The site on this VapC family toxin, from a type II toxin-antitoxin system of a Solirubrobacterales bacterium, poses a problem of mixed chemistry. Alanines, leucines and aromatic rings lie among charged side chains and backbone polar groups, and a binder must make up for the water it strips from any polar atom it covers.

The target sequence: MLCFDSSALIKCYREEEHSPWVREVMEGDPDWCGSALLATEGPIALASSVPEVDALQVADARISRDLGFFFLVAVDADCLFRAVDIGRDFRLRTLDAIHLAAARILPSECSFLTFDDRQREAAESLGLKVIAPPV

The starting binder, a 118-residue nanobody: EVQLQESGGGLVQAGGSLRLSCAASGSLFFLKNMGWYRQAPGKQREVVAVIAFLGFTEYVDSVKGRFTISRDNAKNTVYLQMNSLKPEDTAVYYCNVNKSPHRPDDEWGKGTLVTVSS

The two are predicted to dock like this:
């Protein structure tokens, strides 16, 4: 299973550094997953970085369809309590801790895709496989 | 886990209308992509319409302009409004979560039969 944080996911819907690599990683593992936060953070991030109305509408349609294929972990009380411990132990921002909590709730082994060094270090300490772009 | 039940099928004259309903249960229904599918006798099951969680819709060409997929998240229900029905629309109609094309859902409900007479 391939688990996303929001910054990694957004690269599929706007062109930036590593966008082709992220798409290739997604094609290599069709079992996509993550926190239900992706459904909020993704569209918000696209709106602030895709200024043309027609291009934004296309990006919104693509991310909306793709997210419906995800196994999304609810941000419920169990997820939030796990995120408290993770955020305190690794000194993470709240949203970063929630993404990791969701990855730990998943029923099987997953690879965590992130571009954030602090999140990567926390994920490794939690025993998650991490996929990061080549340097 | 989402549990689904189709209803609203029946016998209708060509040019008539029907509204199919899909009652859903389970967490995060409002984030699921939902779809209507159909299987005519001797044919493979095909996608008819899909609705994404932000409300974007897609239709197979043969029904575009005649069918409308919609959802009511307060009632956990997906609808298919079928207008200008043709005999070619005769099929068993199924509702399901529109999952990844690489992990097709193997579980299908009983569906609801739509018969369109000349």
């Amino acid at each position: 299973m391939l688990c996303f944080d929001s910054s990694a996911l957004i690269k599929c819907y706007r062109e930036e550094e590593h966008s082709p690599w992220v798409r290739e990683v997604m094609e290599g593992d069709p079992d996509w997953c993550g926190s239900a936060l992706l459904a909020t953070e993704g569209p918000i991030a696209l709106a602030s970085s895709v200024p043309e109305v027609d291009a934004l509408q296309v990006a919104d349609a693509r991310i909306s369809r793709d997210l419906g294929f995800f196994f999304l972990v609810a941000v419920d009380a169990d997820c939030l309590f796990r995120a408290v411990d993770i955020g305190r132990d690794f000194r993470l921002r709240t949203l970063d801790a929630i993404h990791l909590a969701a990855a730990r709730i998943l029923p099987s082994e997953c690879s965590f895709l992130t571009f954030d060094d602090r999140q990567r270090e926390a994920a490794e300490s939690l025993g998650l496989k991490v996929i990061a772009p080549p340097v | 886990e989402v549990q689904l039940q189709e209803s609203g099928g029946g016998l209708v004259q060509a040019g008539g209308s029907l509204r199919l309903s899909c009652a859903a249960s389970g967490s995060l229904f409002f984030l699921k992509n939902m779809g209507w599918y159909r299987q005519a006798p001797g044919k493979q099951r095909e996608v008819v319409a899909v609705i994404a969680f932000l409300g974007f819709t897609e239709y197979v060409d043969s029904v575009k302009g005649r069918f409308t997929i919609s959802r009511d998240n307060a009632k956990n229900t997906v609808y298919l409004q079928m207008n200008s029905l043709k005999p070619e629309d005769t099929a068993v109609y199924y509702c399901n979560v529109n999952k990844s094309p690489h992990r097709p859902d193997d579980e299908w409900g009983k569906g609801t039969l739509v018969t369109v007479s000349s």

The structures are modeled, so every binding effect drawn from them is a prediction rather than a measurement. Numbering is sequential along each chain and follows no antibody scheme. Each trial edits the reference, the best design so far, and is judged against it.

Carrying L to Q at position 31, the binder is predicted to bind far worse than the starting reference. This CDR1 leucine rests against target L72, and with glutamine the complex has no dependable modeled arrangement. A polar amide probably makes a poor partner for that hydrocarbon side chain. Leucine stays.

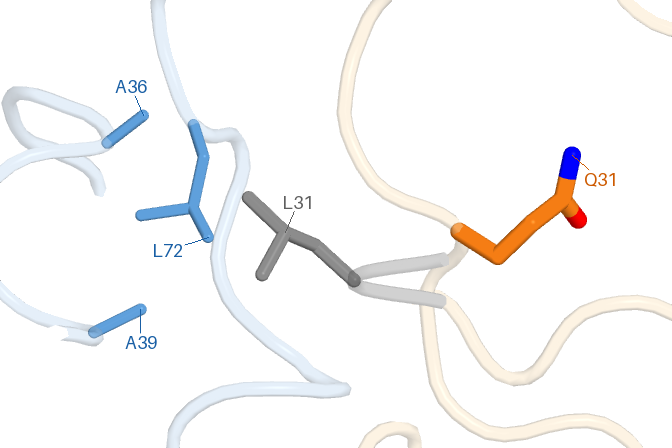
L to Q at position 31, overlaid on the reference pose near target A36, A39 and L72, with the old side chain gray, the new one orange and target residues blue. Each close-up shows one of several predicted models, with close polar atoms joined by dashes; the description keeps to bonds found in a majority of the models.

I'd call K to W at position 99 a loser for predicted binding. The CDR3 lysine only grazes target F69, and the tryptophan variant cannot be placed reliably on the target. An aromatic neighbor does not guarantee stacking, and the bulky indole may not fit this loop. The edit is dropped.

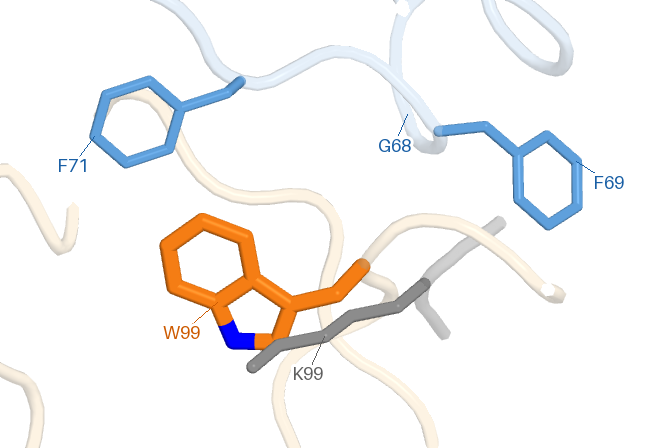
K to W at position 99, near target G68, F69 and F71.

Pairing E to D at position 58 with K to R at position 99 is likely a setback. In the reference, CDR2 residue E58 forms a salt bridge with target R65 and binder K99 brushes target F69; the variant's placement is uncertain. The shorter aspartate may reach the arginine less well, or position 99 may resist larger groups. The trial cannot separate the two, and neither is kept.

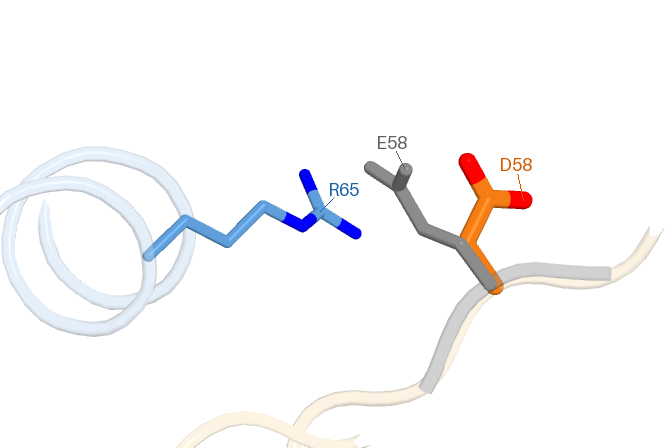
E to D at position 58, near target R65.

The short version for L to I at position 31: likely far better binding. Where leucine met only target L72, isoleucine also meets A39 and L67. Branching closer to the backbone appears to fit this nonpolar patch more snugly. The gain comes although binder L28 leaves target A74, binder L54 loses its backbone hydrogen bond to target S64, and binder E58 loses its salt bridge, which therefore looks dispensable. This design becomes the reference.

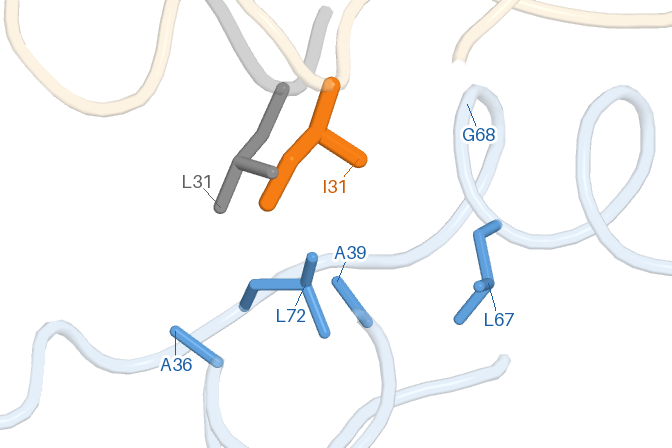
L to I at position 31, near target A39, L67 and L72.

Here is the call for P to F at position 101: predicted binding is sharply down. The CDR3 proline lies against target F69, whereas phenylalanine finds no lasting contact. Proline's compact ring and restricted backbone may hold the loop in a shape that a larger hydrophobic residue cannot maintain. Proline stays.

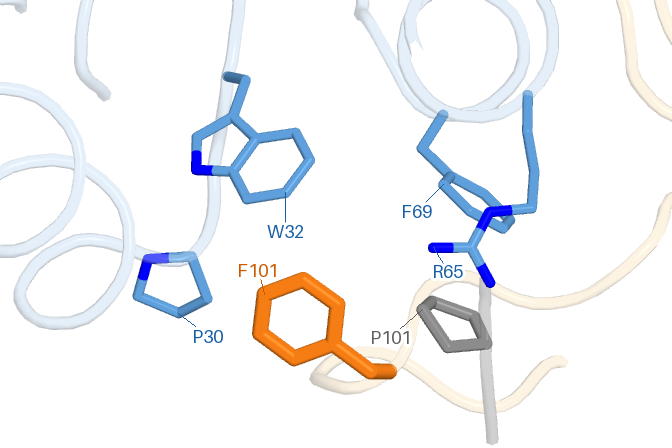
P to F at position 101, near target P30, W32 and F69.

Binding after F to L at position 53 and F to W at position 56 is predicted to be far worse than that of the reference. Both CDR2 rings lie along a target helix: binder F53 touches target S64 and L67, plus nearby A39, while binder F56 covers target Q57, D60, A61 and S64. The variant has no convincing docked position. Shrinking one side chain may leave a gap and enlarging the other may crowd the helix, but neither can be blamed alone. Both are dropped.

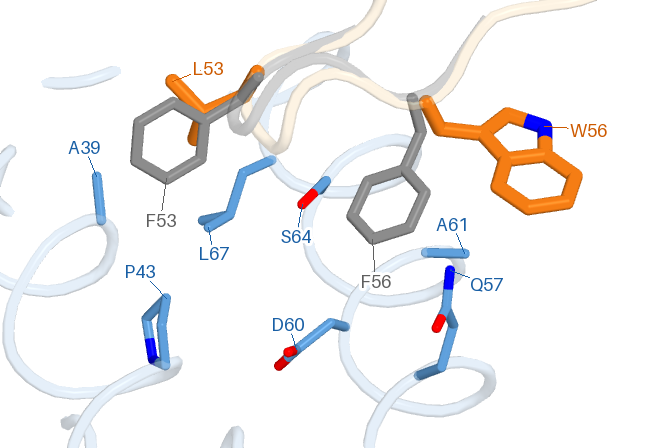
F to L at position 53 and F to W at position 56, overlaid on the reference pose near target A39, D60, A61, S64 and L67.

Carrying S to G at position 100, the binder is expected to bind far better than the reference. Either residue only skims target F69, and binder F56 loses its contact with target S64, so the contacts do not explain the gain. Glycine may let CDR3 turn with less strain just ahead of its proline. The new reference carries I31 and G100.

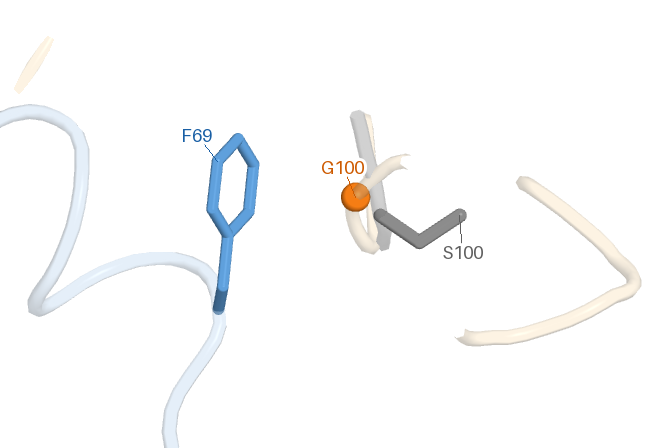
S to G at position 100, near target F69.

I'd call N to D at position 33 a heavy loser for predicted binding. The CDR1 asparagine hydrogen-bonds to the backbone of target R65 and sits against target G68; with aspartate, no trustworthy pose emerges. The two are nearly the same shape, but a carboxylate cannot donate a hydrogen bond and would probably be repelled by backbone carbonyls. Asparagine stays.

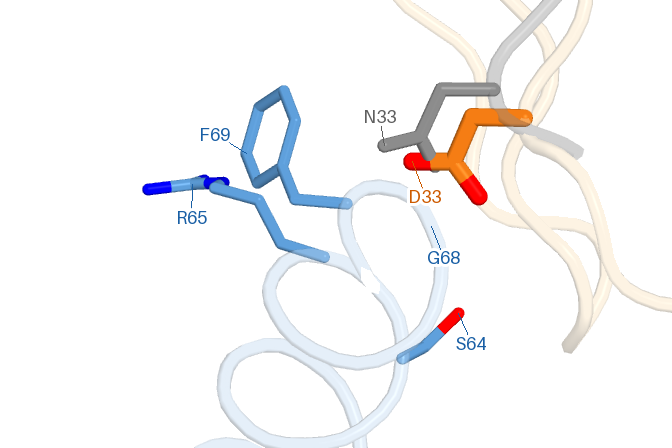
N to D at position 33, near target R65, G68 and F69.

Changing I to T at position 31 is likely a setback. Threonine keeps target L72 but gives up A39 and L67, and a new contact between binder F30 and target A39 does not make up the difference. Threonine branches as isoleucine does, so the patch seems to need nonpolar reach as well as that shape. Isoleucine stays.

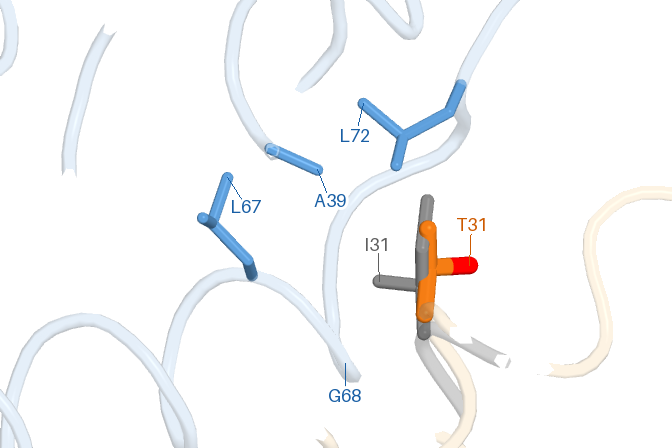
I to T at position 31, near target A39, L67 and L72.

The short version for L to R at position 54: likely far worse binding. The CDR2 leucine touches target P43 and D60. Arginine keeps the proline contact and forms a salt bridge with the aspartate, but binder A52 leaves target S64 and binder H102 leaves target P30. The charge pair may not repay the cost of shedding water and shifting the interface. The edit is dropped.

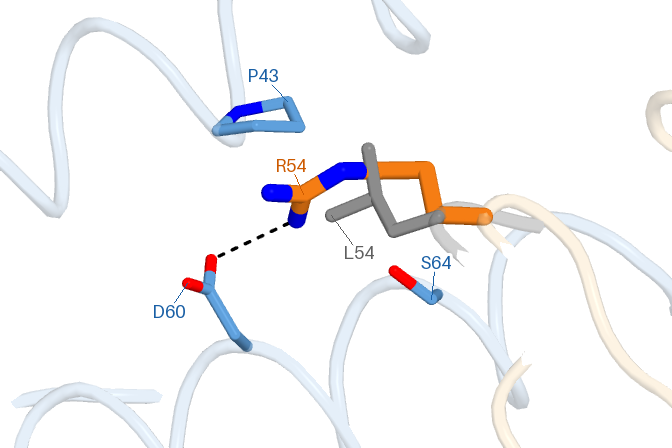
L to R at position 54, near target P43, D60 and S64.

Here is the call for N to S at position 98 with G to D at position 100: computed binding is far down. Both CDR3 positions still graze target F69, but position 98 loses its faint contact with target G68, and binder H102 comes away from target P30. Losing glycine's flexibility would fit the earlier result at position 100, though the serine could also be responsible. Neither edit is kept.

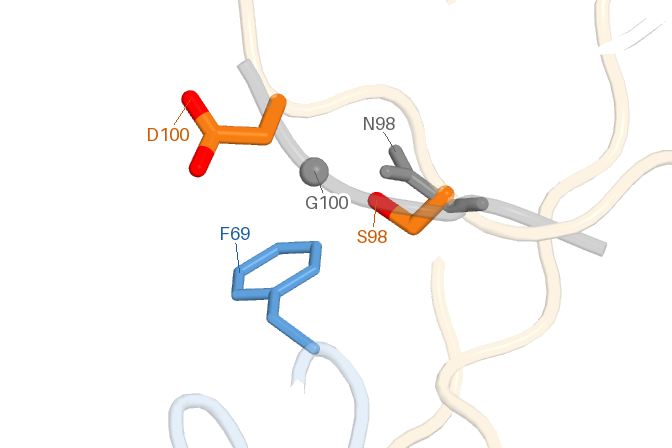
N to S at position 98 and G to D at position 100, near target F69.

Binding after L to F at position 28 and F to Y at position 53 is predicted to be better than that of the reference. In CDR1, F28 covers target A36, L72 and A74, as leucine did in the reference. Binder Y53 retains the ring's contacts with target A39, S64 and L67, and makes a hydrogen bond to the backbone of A39 as well as a backbone hydrogen bond with S64.

Elsewhere, binder N33 gains target F69 and binder F56 regains target S64, while binder A52 and L54 lose target S64 and D60, respectively. A hydroxyl that satisfies backbone without sacrificing packing is a plausible benefit, as is a broader side chain at position 28, but the credit cannot be divided. Both edits enter the reference.

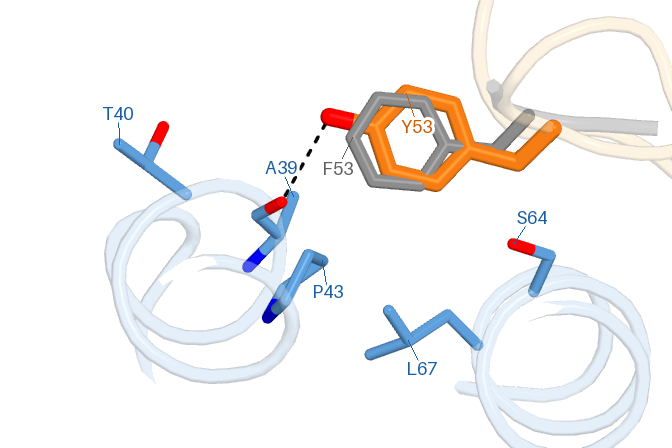
F to Y at position 53, near target A39, T40, S64 and L67.

Carrying I to W at position 31 and N to V at position 98, the binder is predicted to bind far worse than the reference. Tryptophan keeps only target L72, and valine has a fainter contact with target F69 than asparagine had. Binder F28 loses its whole patch, suggesting that the indole pushes CDR1 out of place, although the edits are not separated. New contacts, including a hydrogen bond from binder K32 to the backbone of target F70, do not compensate. Both edits are dropped.

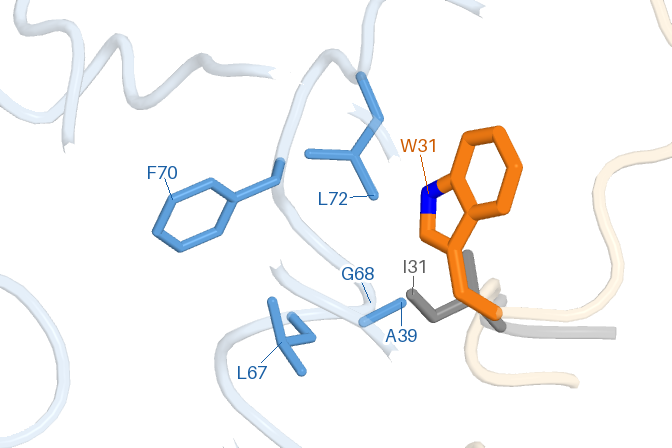
I to W at position 31, near target A39, L67, F70 and L72.

I'd call F to H at position 28 with R to L at position 103 a big loser for modeled binding. Binder F28 lay across target A36, L72 and A74, and CDR3 residue R103 formed a salt bridge with target D31; the variant has no well-defined pose. Histidine brings polarity to a greasy surface and leucine cannot pair with a charge, so either or both could be at fault. The reference stands.

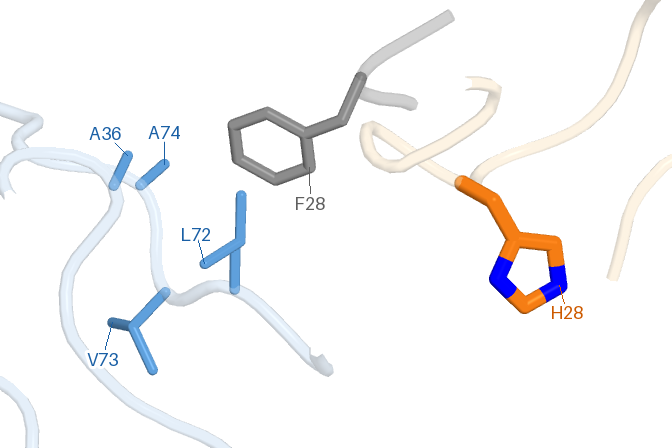
F to H at position 28, overlaid on the reference pose near target A36, L72 and A74.

Changing Y to R at position 53 is likely a major setback. Tyrosine combined hydrogen bonding with close contact to target A39, S64 and L67, while the arginine variant cannot be positioned with any certainty. Arginine can donate hydrogen bonds, but a flexible, charged chain probably substitutes poorly for a ring in this largely nonpolar spot. Tyrosine stays.

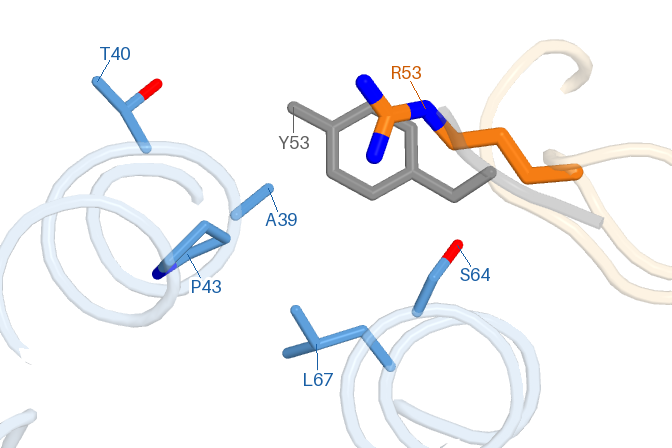
Y to R at position 53, near target A39, S64 and L67.

The best design carries L to F at position 28, L to I at position 31, F to Y at position 53 and S to G at position 100. It is predicted to bind far better than the start, and its interface is modeled with confidence.

Its sequence: EVQLQESGGGLVQAGGSLRLSCAASGSFFFIKNMGWYRQAPGKQREVVAVIAYLGFTEYVDSVKGRFTISRDNAKNTVYLQMNSLKPEDTAVYYCNVNKGPHRPDDEWGKGTLVTVSS

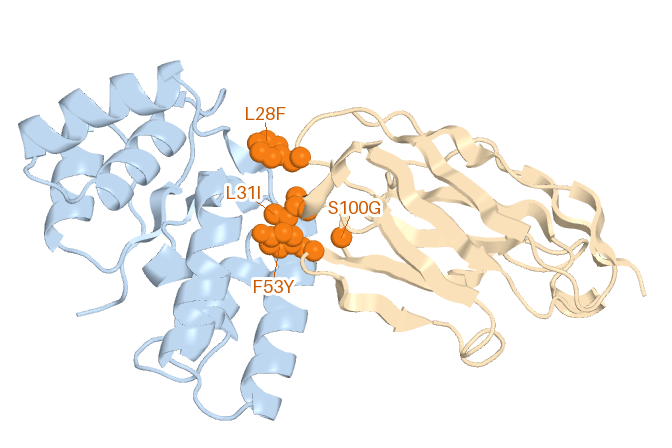
The final complex, with the target pale blue, the binder pale orange and side chains that differ from the start as orange spheres.

The predictions favor closely fitted nonpolar side chains supported by hydrogen bonds to the target's backbone. In CDR1, that means isoleucine at 31 against target A39, L67 and L72, a hydrophobic residue such as phenylalanine at 28, and a neutral amide at 33 for the backbone of target R65. In CDR2, they favor tyrosine at 53, leucine at 54 and phenylalanine at 56. In CDR3, they favor glycine at 100, proline at 101 against target F69, and arginine at 103 facing target D31. The choices at 28, 56 and 103, and tyrosine over phenylalanine at 53, rest on paired edits and are less certain.

The same predictions argue against polar residues at binder position 31, a negative charge at 33, arginine at 53 or 54, and large aromatics at 99, 101 and probably 31. They also disfavor gaining a salt bridge or hydrogen bond at the expense of the surrounding fit.